Shaping a minibinder against a DUF5067 protein from Lancefieldella rimae

The target is a DUF5067 domain-containing protein from the bacterium Lancefieldella rimae.

Target sequence: MKLSRREFTYISGLSLCSFLLGGCKASEPEEKPSENKDEKVEEQSEKKTQERDFPYKATVNGAEVITDELDRRLLSVSISFTNNSDEASSFMSTYYLEAFQDSKEISYSIPYFKDHTDSTMMDRVKPGRTIEVKVYFELKSSSDVEVELHYGNSDKYGNKALFEATYPVA

The binder is a minibinder of 70 residues, folded into three helices.

Starting design: MKTFSEIQVELGKEVSERLKSTKTAREEQDVADEFIESVEKGPYPKIQQQQLYIVIAMALAEHRAEKAAR

Structure prediction before any mutation:
Amino acid sequence: MKLSRREFTYISGLSLCSFLLGGCKASEPEEKPSENKDEKVEEQSEKKTQERDFPYKATVNGAEVITDELDRRLLSVSISFTNNSDEASSFMSTYYLEAFQDSKEISYSIPYFKDHTDSTMMDRVKPGRTIEVKVYFELKSSSDVEVELHYGNSDKYGNKALFEATYPVA
Amino acid sequence: MKTFSEIQVELGKEVSERLKSTKTAREEQDVADEFIESVEKGPYPKIQQQQLYIVIAMALAEHRAEKAAR
């Protein structure tokens, strides 16, 4: 099946997902200068050698409930994503989140905002930079939500959660 | 048997076509949610589910931008 040239460029440019409409600015090099690298070495010295083959870091900062402009209740999870590789990369190409409510997995959601789109989970990040990423889930009830962070390639790095937390959403 | 690239392209086309018949933001969202659910029920590992989610999100964003430009 073939798409028009415009649609094909849009779809086939998955590595260009940071070019979402609404801005056309995927990454800004306004982060800290790259000359202060020594501070990160101390934290990495205690990690397993095999985990150093995965040159990314993701820290879940917390979560909050939002209501989008269709009056849907969503959990917004904030993550600090760092690209320590030598190529541009995104949170969604390297990790995934799972969320559970009432013992059932709940789905990723795309919030509706009239005047903007949050695309941060797809933004490509230059080597050595950190951005804040937002990931959204559709709430099904007022029960607490358990969130787990996982490596994207679970076959290579394992399926054990890197981070787990439970968030109230009442 | 389709390649993953072919799956991505076909998904994006199908989402875009379904969005053409929508009239409201809620209808647009319902279409996106149907495709997200379909991807979740499919045979994909989690990282590929996320890549297909991106395809759905991009198609939705393009549709909304095209409407705003009118």
């Amino acid at each position: 099946m073939k798409l028009s040239r415009r649609e094909f460029t849009y779809i086939s440019g998955l590595s260009l997902c940071s070019f979402l409409l609404g801005g056309c600015k995927a990454s800004e090099p306004e982060e800290k200068p790259s000359e202060n690298k020594d501070e990160k070495v101390e934290e990495q010295s205690e990690k397993k050698t095999q985990e150093r083959d995965f040159p990314y870091k993701a820290t879940v900062n917390g979560a909050e409930v939002i209501t989008d402009e269709l009056d849907r209740r969503l959990l917004s999870v904030s993550i600090s994503f760092t690209n320590n590789s030598d190529e541009a990369s995104s949170f969604m190409s390297t990790y995934y989140l799972e969320a559970f409510q009432d013992s059932k997995e709940i789905s990723y959601s795309i919030p509706y905002f009239k005047d903007h789109t949050d695309s941060t989970m797809m933004d490509r990040v230059k080597p050595g930079r950190t951005i804040e990423v937002k990931v959204y889930f559709e709430l099904k009830s007022s029960s607490d939500v358990e969130v787990e962070l996982h490596y994207g390639n679970s076959d290579k790095y394992g399926n054990k959660a890197l981070f787990e937390a439970t968030y109230p959403v009442a | 048997m389709k390649t993953f690239s072919e799956i991505q392209v076909e998904l994006g086309k199908e989402v875009s076509e379904r969005l053409k018949s929508t009239k409201t933001a809620r209808e647009e969202q319902d279409v996106a949610d149907e495709f997200i659910e379909s991807v979740e029920k499919g045979p994909y590992p989690k990282i590929q589910q996320q890549q297909l989610y991106i395809v759905i999100a991009m198609a939705l964003a393009e549709h909304r931008a095209e409407k705003a430009a009118r």

The site centres on a long target loop that presents Tyr108, Ile110, Tyr112, Met121 and Met122, together with the stretch from Met92 to Tyr96. These aromatic and aliphatic groups are accompanied by the target's charged Arg72, Glu98 and Glu105, and by a helical segment near its N-terminus. The starting binder meets this surface mainly with its second and third helices.

The structures and binding outcomes described here all come from computation, and none has been measured. Each trial introduces mutations into the template, meaning the best design so far, and is compared with it.

1. Three binder mutations are made together: alanine 25 to phenylalanine, glutamine 50 to leucine and alanine 57 to glycine. Ala25, in helix 2, rests against target Tyr112. In helix 3, Gln50 hydrogen bonds to target Tyr108 and the backbone of Met92 and Tyr95, while Ala57 meets target Ile110 and Met122. The variant comes out far behind in the prediction and is dropped. It cannot be placed reliably on the target. Leucine lacks the amide needed for those hydrogen bonds, and glycine tends to weaken helices, but no single cause is isolated.

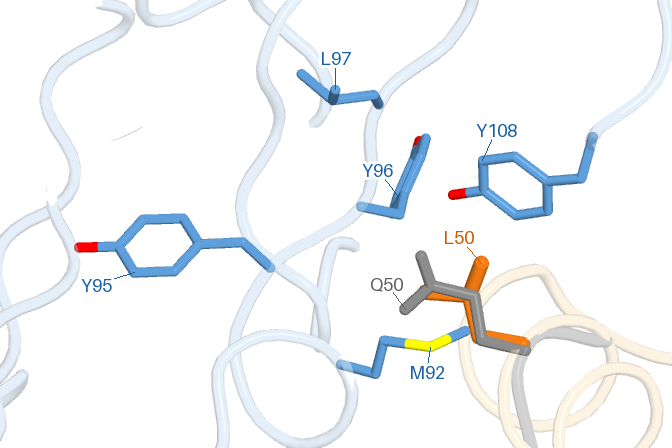
Glutamine 50 to leucine, overlaid on the template's pose near target Met92, Tyr95 and Tyr108, with the old side chain gray, the new one orange and target residues blue. Each close-up shows one of several predicted models, with close polar atoms joined by dashes; the text counts only contacts that most of the models share.

2. Glutamine 8 and lysine 13, in binder helix 1, both change to arginine, and glutamine 51, in helix 3, to asparagine. Gln8 grazes target Leu14, Gln51 lies against it, and Lys13 has no lasting partner. The prediction is about level, so the template stays. In a shifted pose, Arg8 brushes target Ser12 and Ser15, and Asn51 just reaches that same Ser15. The original contacts with target Leu14 appear to be dispensable.

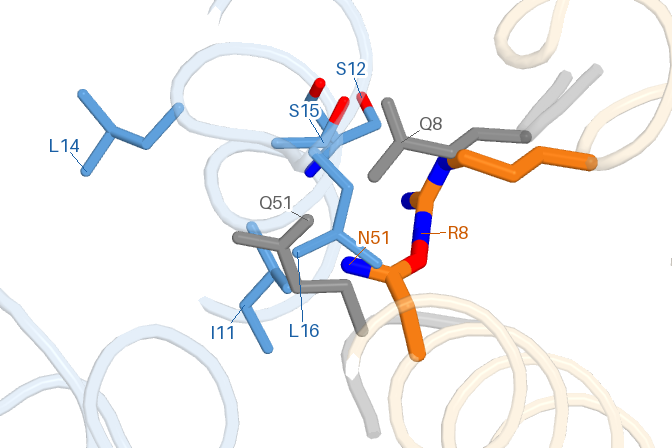
Glutamine 51 to asparagine and glutamine 8 to arginine, beside target Ser12, Leu14 and Ser15.

3. Glutamate 66, which lightly touches target Arg6 from the end of binder helix 3, is mutated to lysine. In silico the variant roughly matches the template, and it is not adopted. Lys66 finds no regular partner and the pose moves. The charge reversal is probably tolerated because this position lies at the margin of the interface.

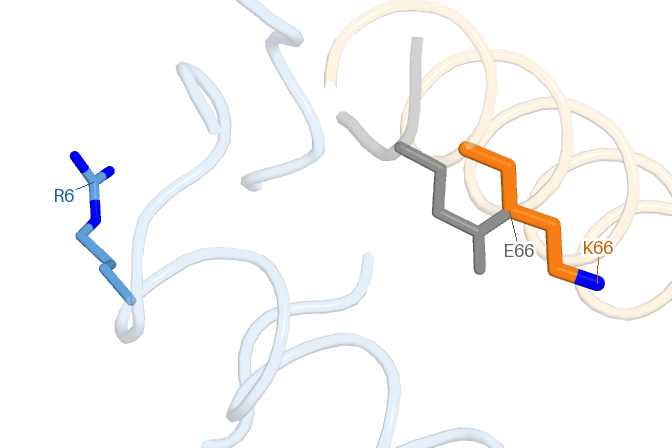
Glutamate 66 to lysine, with target Arg6.

4. This trial combines lysine 13 to glutamate, alanine 32 to valine and lysine 46 to asparagine. Of these binder residues only Lys46, in helix 3, steadily engages the target, lying along Tyr96 and forming salt bridges with Glu98 and Glu105. The design underperforms heavily in silico and is set aside. No dependable pose emerges. Removing a positive charge from beside the target's carboxylates is a plausible cause, although the other mutations may contribute.

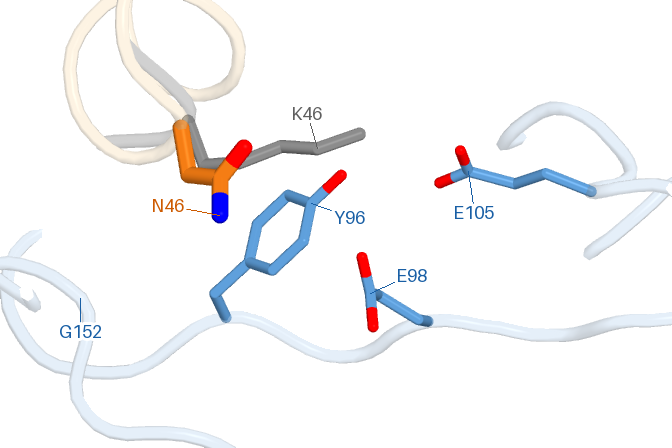
Lysine 46 to asparagine, near target Tyr96, Glu98 and Glu105.

5. The binder's lysine 13 goes to proline, alanine 25 to asparagine and glutamate 40 to aspartate. Lys13 is free of steady contacts, Ala25 touches target Tyr112, and Glu40, in helix 2, hydrogen bonds to target Ser107. The prediction puts this variant far behind, leaving the template in place. With the pose uncertain, only general chemistry offers reasons: proline may break helix 1, and the shorter aspartate may fall short of the serine.

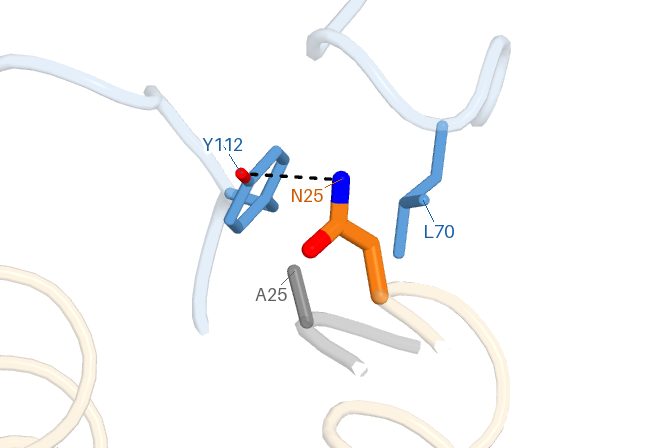
Alanine 25 to asparagine, with target Leu70 and Tyr112.

6. Each binder helix receives a mutation: valine 9 to leucine, alanine 25 to tryptophan and isoleucine 54 to methionine. Val9 contacts target Ile11, Ala25 target Tyr112, and Ile54 target Met92 and Met122. The template outperforms the variant by a wide margin in silico and is retained. The modelled complex has no trustworthy arrangement. Tryptophan may crowd position 25, as phenylalanine may have in trial 1, but neither is tested alone.

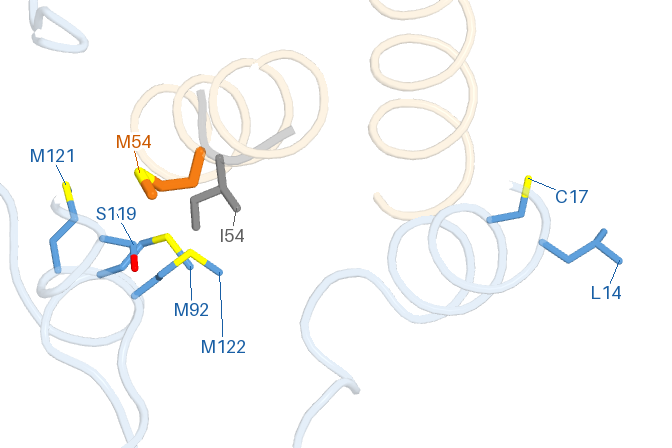
Isoleucine 54 to methionine, among target Met92, Met121 and Met122.

7. The mutations are glutamate 10 to tryptophan, glutamine 51 to isoleucine and tyrosine 53 to serine. Binder Glu10 has no stable contact, and Gln51 lies on target Leu14. Tyr53 reaches from helix 3 across target Met92, Tyr108, Ser109, Ile110 and Met121, hydrogen bonding to the Ser109 backbone. The variant comes out about even in the prediction and is not carried forward. Trp10 stays unengaged and Ser53 only skims the target, but Ile51 meets target Leu16 and Met92. As the pose shifts, binder Gln50 and Ile54 also reach target Met121. New hydrophobic packing may offset the missing ring, or the tyrosine may matter less than its contacts suggest.

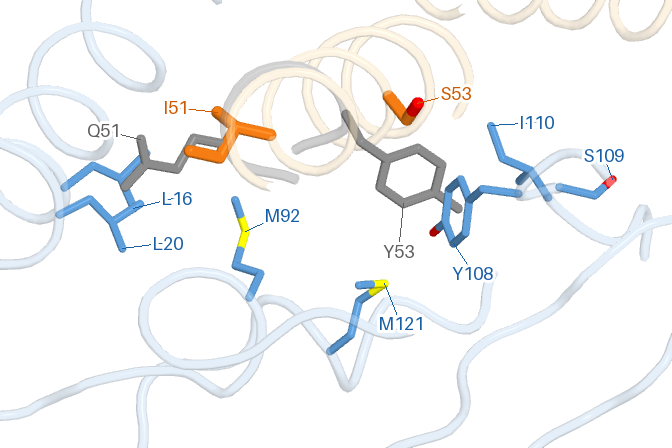
Tyrosine 53 to serine and glutamine 51 to isoleucine, with target Leu16, Met92, Tyr108 and Ile110.

8. Alanine 25 changes to proline, glutamine 29 to alanine and alanine 57 to asparagine. The binder's Ala25 touches target Tyr112, and its Ala57 target Ile110 and Met122. Gln29, in helix 2, lies against target Leu70 and Arg72 and hydrogen bonds to the Ile110 backbone. This design comes out ahead in the prediction and becomes the template. In its shifted pose, Pro25 keeps the tyrosine contact, Ala29 largely withdraws, and Asn57 retains its packing while taking over from binder Gln50 as the hydrogen-bond partner of target Tyr108. That bond may help, as may a compact proline ring against an aromatic face, but the credit belongs to the set.

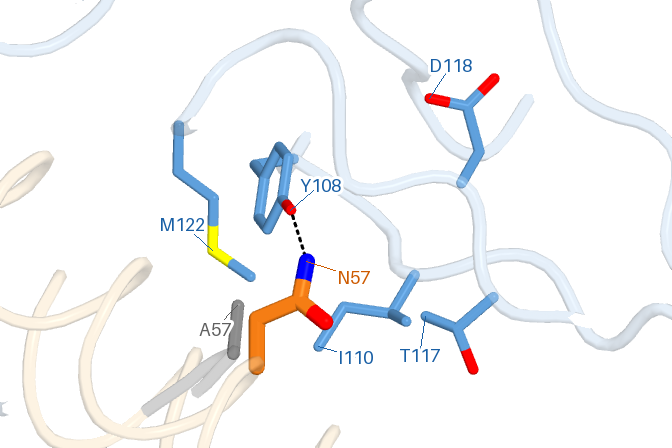
Alanine 57 to asparagine, near target Tyr108, Ile110 and Met122.

9. Arginine 64, late in binder helix 3, is mutated to tyrosine. In the template it lies against target Tyr112 and hydrogen bonds to Thr117. The variant falls far behind in the prediction, so arginine stays. There is no reliable pose to inspect, but the loss traces to this one mutation. A rigid, neutral ring probably cannot replace a flexible, charged hydrogen-bond donor beside the target loop.

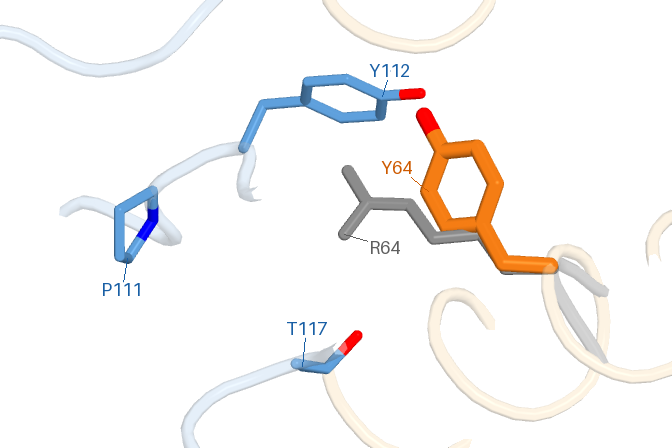
Arginine 64 to tyrosine, overlaid on the template's pose beside target Pro111, Tyr112 and Thr117.

10. Valine 9 to tyrosine and glycine 12 to alanine, in binder helix 1, accompany isoleucine 56 to tyrosine in helix 3. Val9 now contacts target Glu7, while Gly12 and Ile56 graze target Tyr10 and Ile110, respectively. In silico the combination underperforms badly, and it is discarded. Its placement is too uncertain for contacts to explain the result. All three residues grow, so crowding within the binder or at the interface is possible.

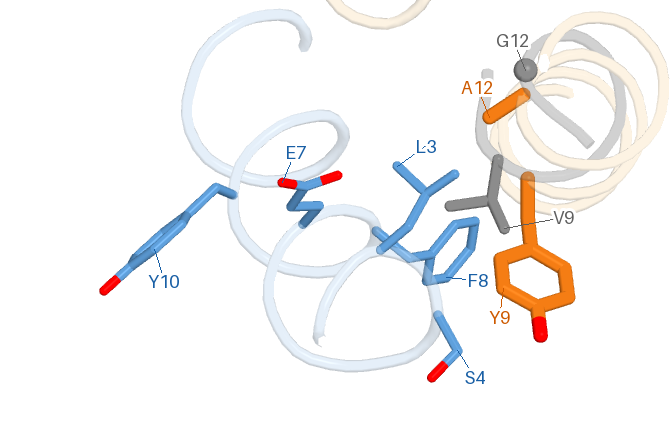
Valine 9 to tyrosine and glycine 12 to alanine, near target Glu7, Phe8 and Tyr10.

11. Binder glutamine 50 is shortened to asparagine. The glutamine hydrogen bonds to the backbone of target Met92 and Tyr95 and rests against Met92 and Tyr96. The variant comes out far ahead in the prediction and is the new template. Asn50 preserves the backbone bonds and bonds to target Tyr108 in place of binder Asn57. Nearby, binder Tyr53 regains its contact with target Ile110 and its bond to the Ser109 backbone. The same amide on a shorter tether probably lets helix 3 settle more snugly.

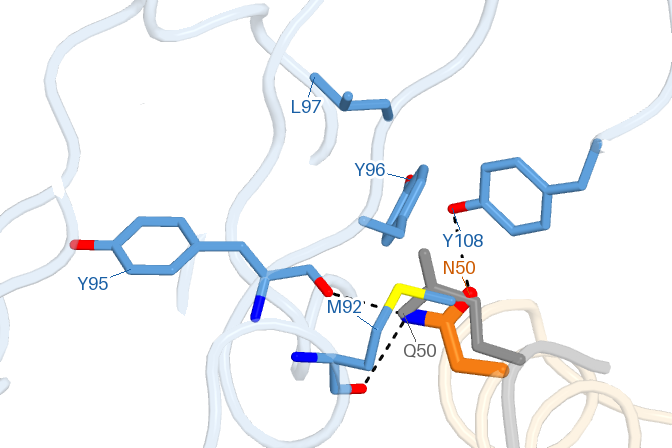
Glutamine 50 to asparagine, with target Met92, Tyr95, Tyr96 and Tyr108.

12. Isoleucine 36 goes to leucine, leucine 60 to alanine and glutamate 66 to tyrosine. Binder Ile36 and Leu60 touch target Ile110 from helices 2 and 3, and Glu66 now forms a salt bridge with target Arg6. The result is far behind the template in the prediction and is not kept. Leu36 still reaches target Ile110, but Ala60 and Tyr66 lose contact, and the shifted pose costs helix 1 its packing against target Glu7, Ile11 and Leu14. Removing hydrophobic cover at position 60 is a likely contributor, though it is not isolated.

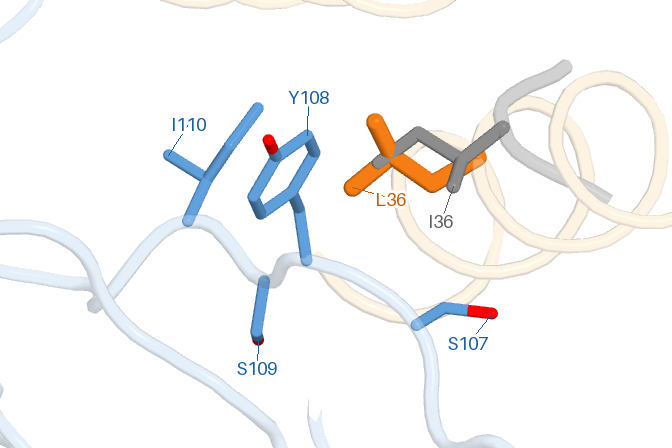
Isoleucine 36 to leucine, beside target Ser107, Tyr108, Ser109 and Ile110.

13. Binder glutamate 66, the salt-bridge partner of target Arg6, is mutated to aspartate. The two designs perform about alike in silico, and the template is unchanged. Asp66 scarcely reaches the arginine. The bridge therefore seems to add little, which agrees with trial 3 and makes its loss an unlikely explanation for trial 12.

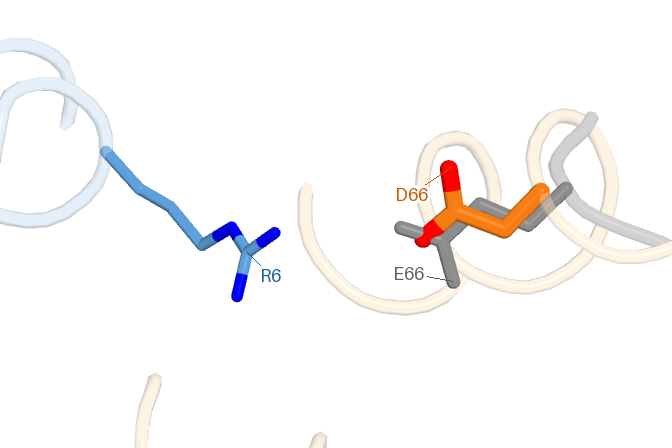
Glutamate 66 to aspartate, with target Arg6.

14. The binder's asparagine 50 changes to tyrosine, replacing the amide that bonds to target Tyr108 and the backbone of Met92 and Tyr95. The variant underperforms in silico, so asparagine remains. Tyr50 fits against target Met92, Tyr96 and Tyr108 and bonds to the Leu97 backbone, but the amide's bonds disappear, and binder Tyr53 loses contacts with target Met92 and Ser109. Aromatic packing apparently does not repay the loss of a small, well-placed polar group.

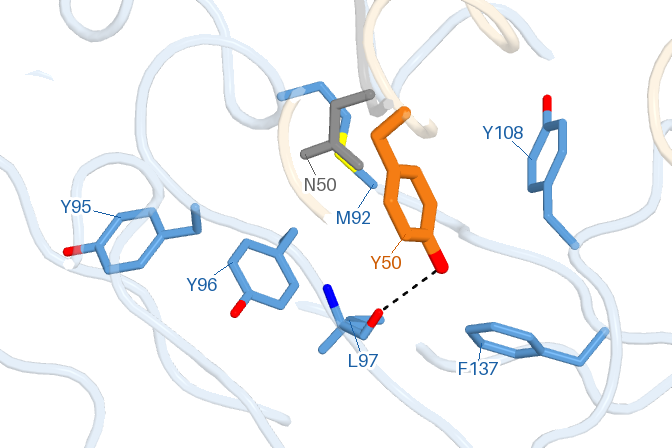
Asparagine 50 to tyrosine, among target Met92, Tyr96, Leu97 and Tyr108.

15. This trial joins alanine 32 to valine, glutamine 51 to leucine and leucine 60 to phenylalanine. Binder Ala32 grazes target Ile110, and Leu60 rests against it. Gln51 touches target Leu14 and bonds to the Met92 backbone. The design outperforms the template in silico and replaces it. Val32 now presses on target Ile110, Phe60 spans target Ile110 and Tyr112, and Leu51 meets target Cys17 and Ser93. Binder Glu28 also gains a hydrogen bond to target Tyr112. Fuller burial of the loop plausibly outweighs the bonds that binder Asn50 and Tyr53 lose to target Tyr108 and Ser109, though each mutation's share is unknown. The presence of Val32 here suggests that it is not the main problem in trial 4.

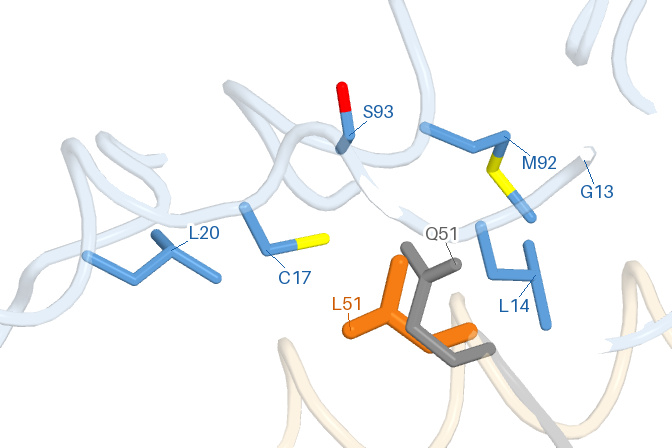
Glutamine 51 to leucine, near target Leu14, Cys17, Met92 and Ser93.

16. Within binder helix 3, lysine 46 changes to arginine, leucine 51 to tyrosine and arginine 64 to methionine. Lys46 pairs with target Glu98 and Glu105, and Leu51 touches target Cys17 and Ser93. Arg64 lies on target Tyr112 and bonds to the backbone of Phe113 and Lys114. The prediction places the variant behind, and the template stands. Arg46 keeps the salt bridges, but Tyr51 loses the cysteine contact, and Met64 touches target Tyr112 and Lys114 without bonding to the backbone. Losing the arginine at position 64 is a reasonable explanation, consistent with trial 9, although the other mutations cannot be excluded.

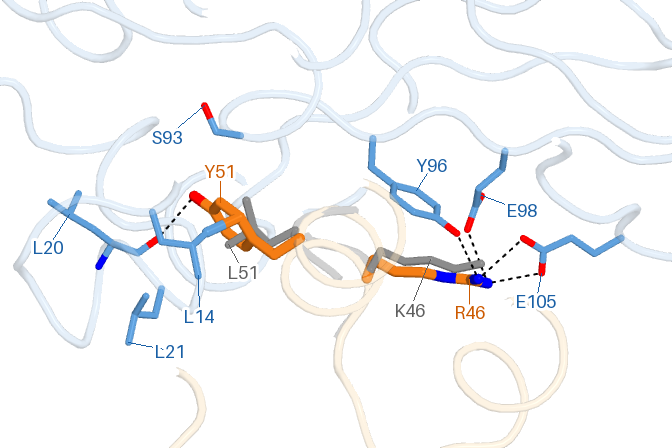
Lysine 46 to arginine and leucine 51 to tyrosine, with target Ser93, Tyr96, Glu98 and Glu105.

The best design overall is that of trial 15, which comes out far ahead of the start in the prediction and has a confidently modelled interface. It carries Pro25, Ala29 and Asn57 from trial 8, Asn50 from trial 11, and Val32, Leu51 and Phe60 from trial 15.

Final design: MKTFSEIQVELGKEVSERLKSTKTPREEADVVDEFIESVEKGPYPKIQQNLLYIVINMAFAEHRAEKAAR

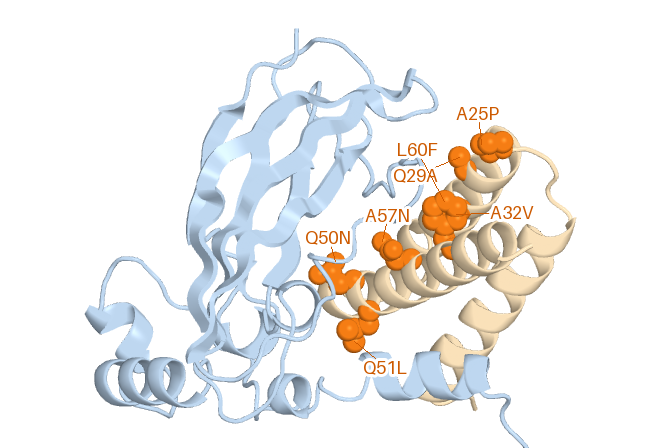
The whole final complex, with the target pale blue, the binder pale orange and the side chains that differ from the start as orange spheres.

Against this target, the predictions favor hydrophobic cover for the loop, combined with polar groups that reach the target's backbone. The clearest evidence concerns binder positions 50 and 64. Position 50 does best with a short amide directed at the backbone of target Met92 and Tyr95, asparagine outperforming both glutamine and tyrosine. Position 64 favors arginine, which can lie along target Tyr112 while donating hydrogen bonds to the loop.

Combined mutations give less direct support for the rest. They favor nonpolar side chains at binder positions 32, 36 and 60 around target Ile110, a compact proline at 25 against target Tyr112, and an asparagine at 57 near target Tyr108. Aliphatic residues suit binder positions 51 and 54, and a positive charge at 46 complements target Glu98 and Glu105. Binder position 66 is permissive, and its salt bridge adds little to predicted binding. The changes to avoid are tyrosine at binder positions 50 or 64 and, more tentatively, large aromatics at 25, a small side chain at 60, loss of the charge at 46, and proline or glycine introduced in the middle of a helix.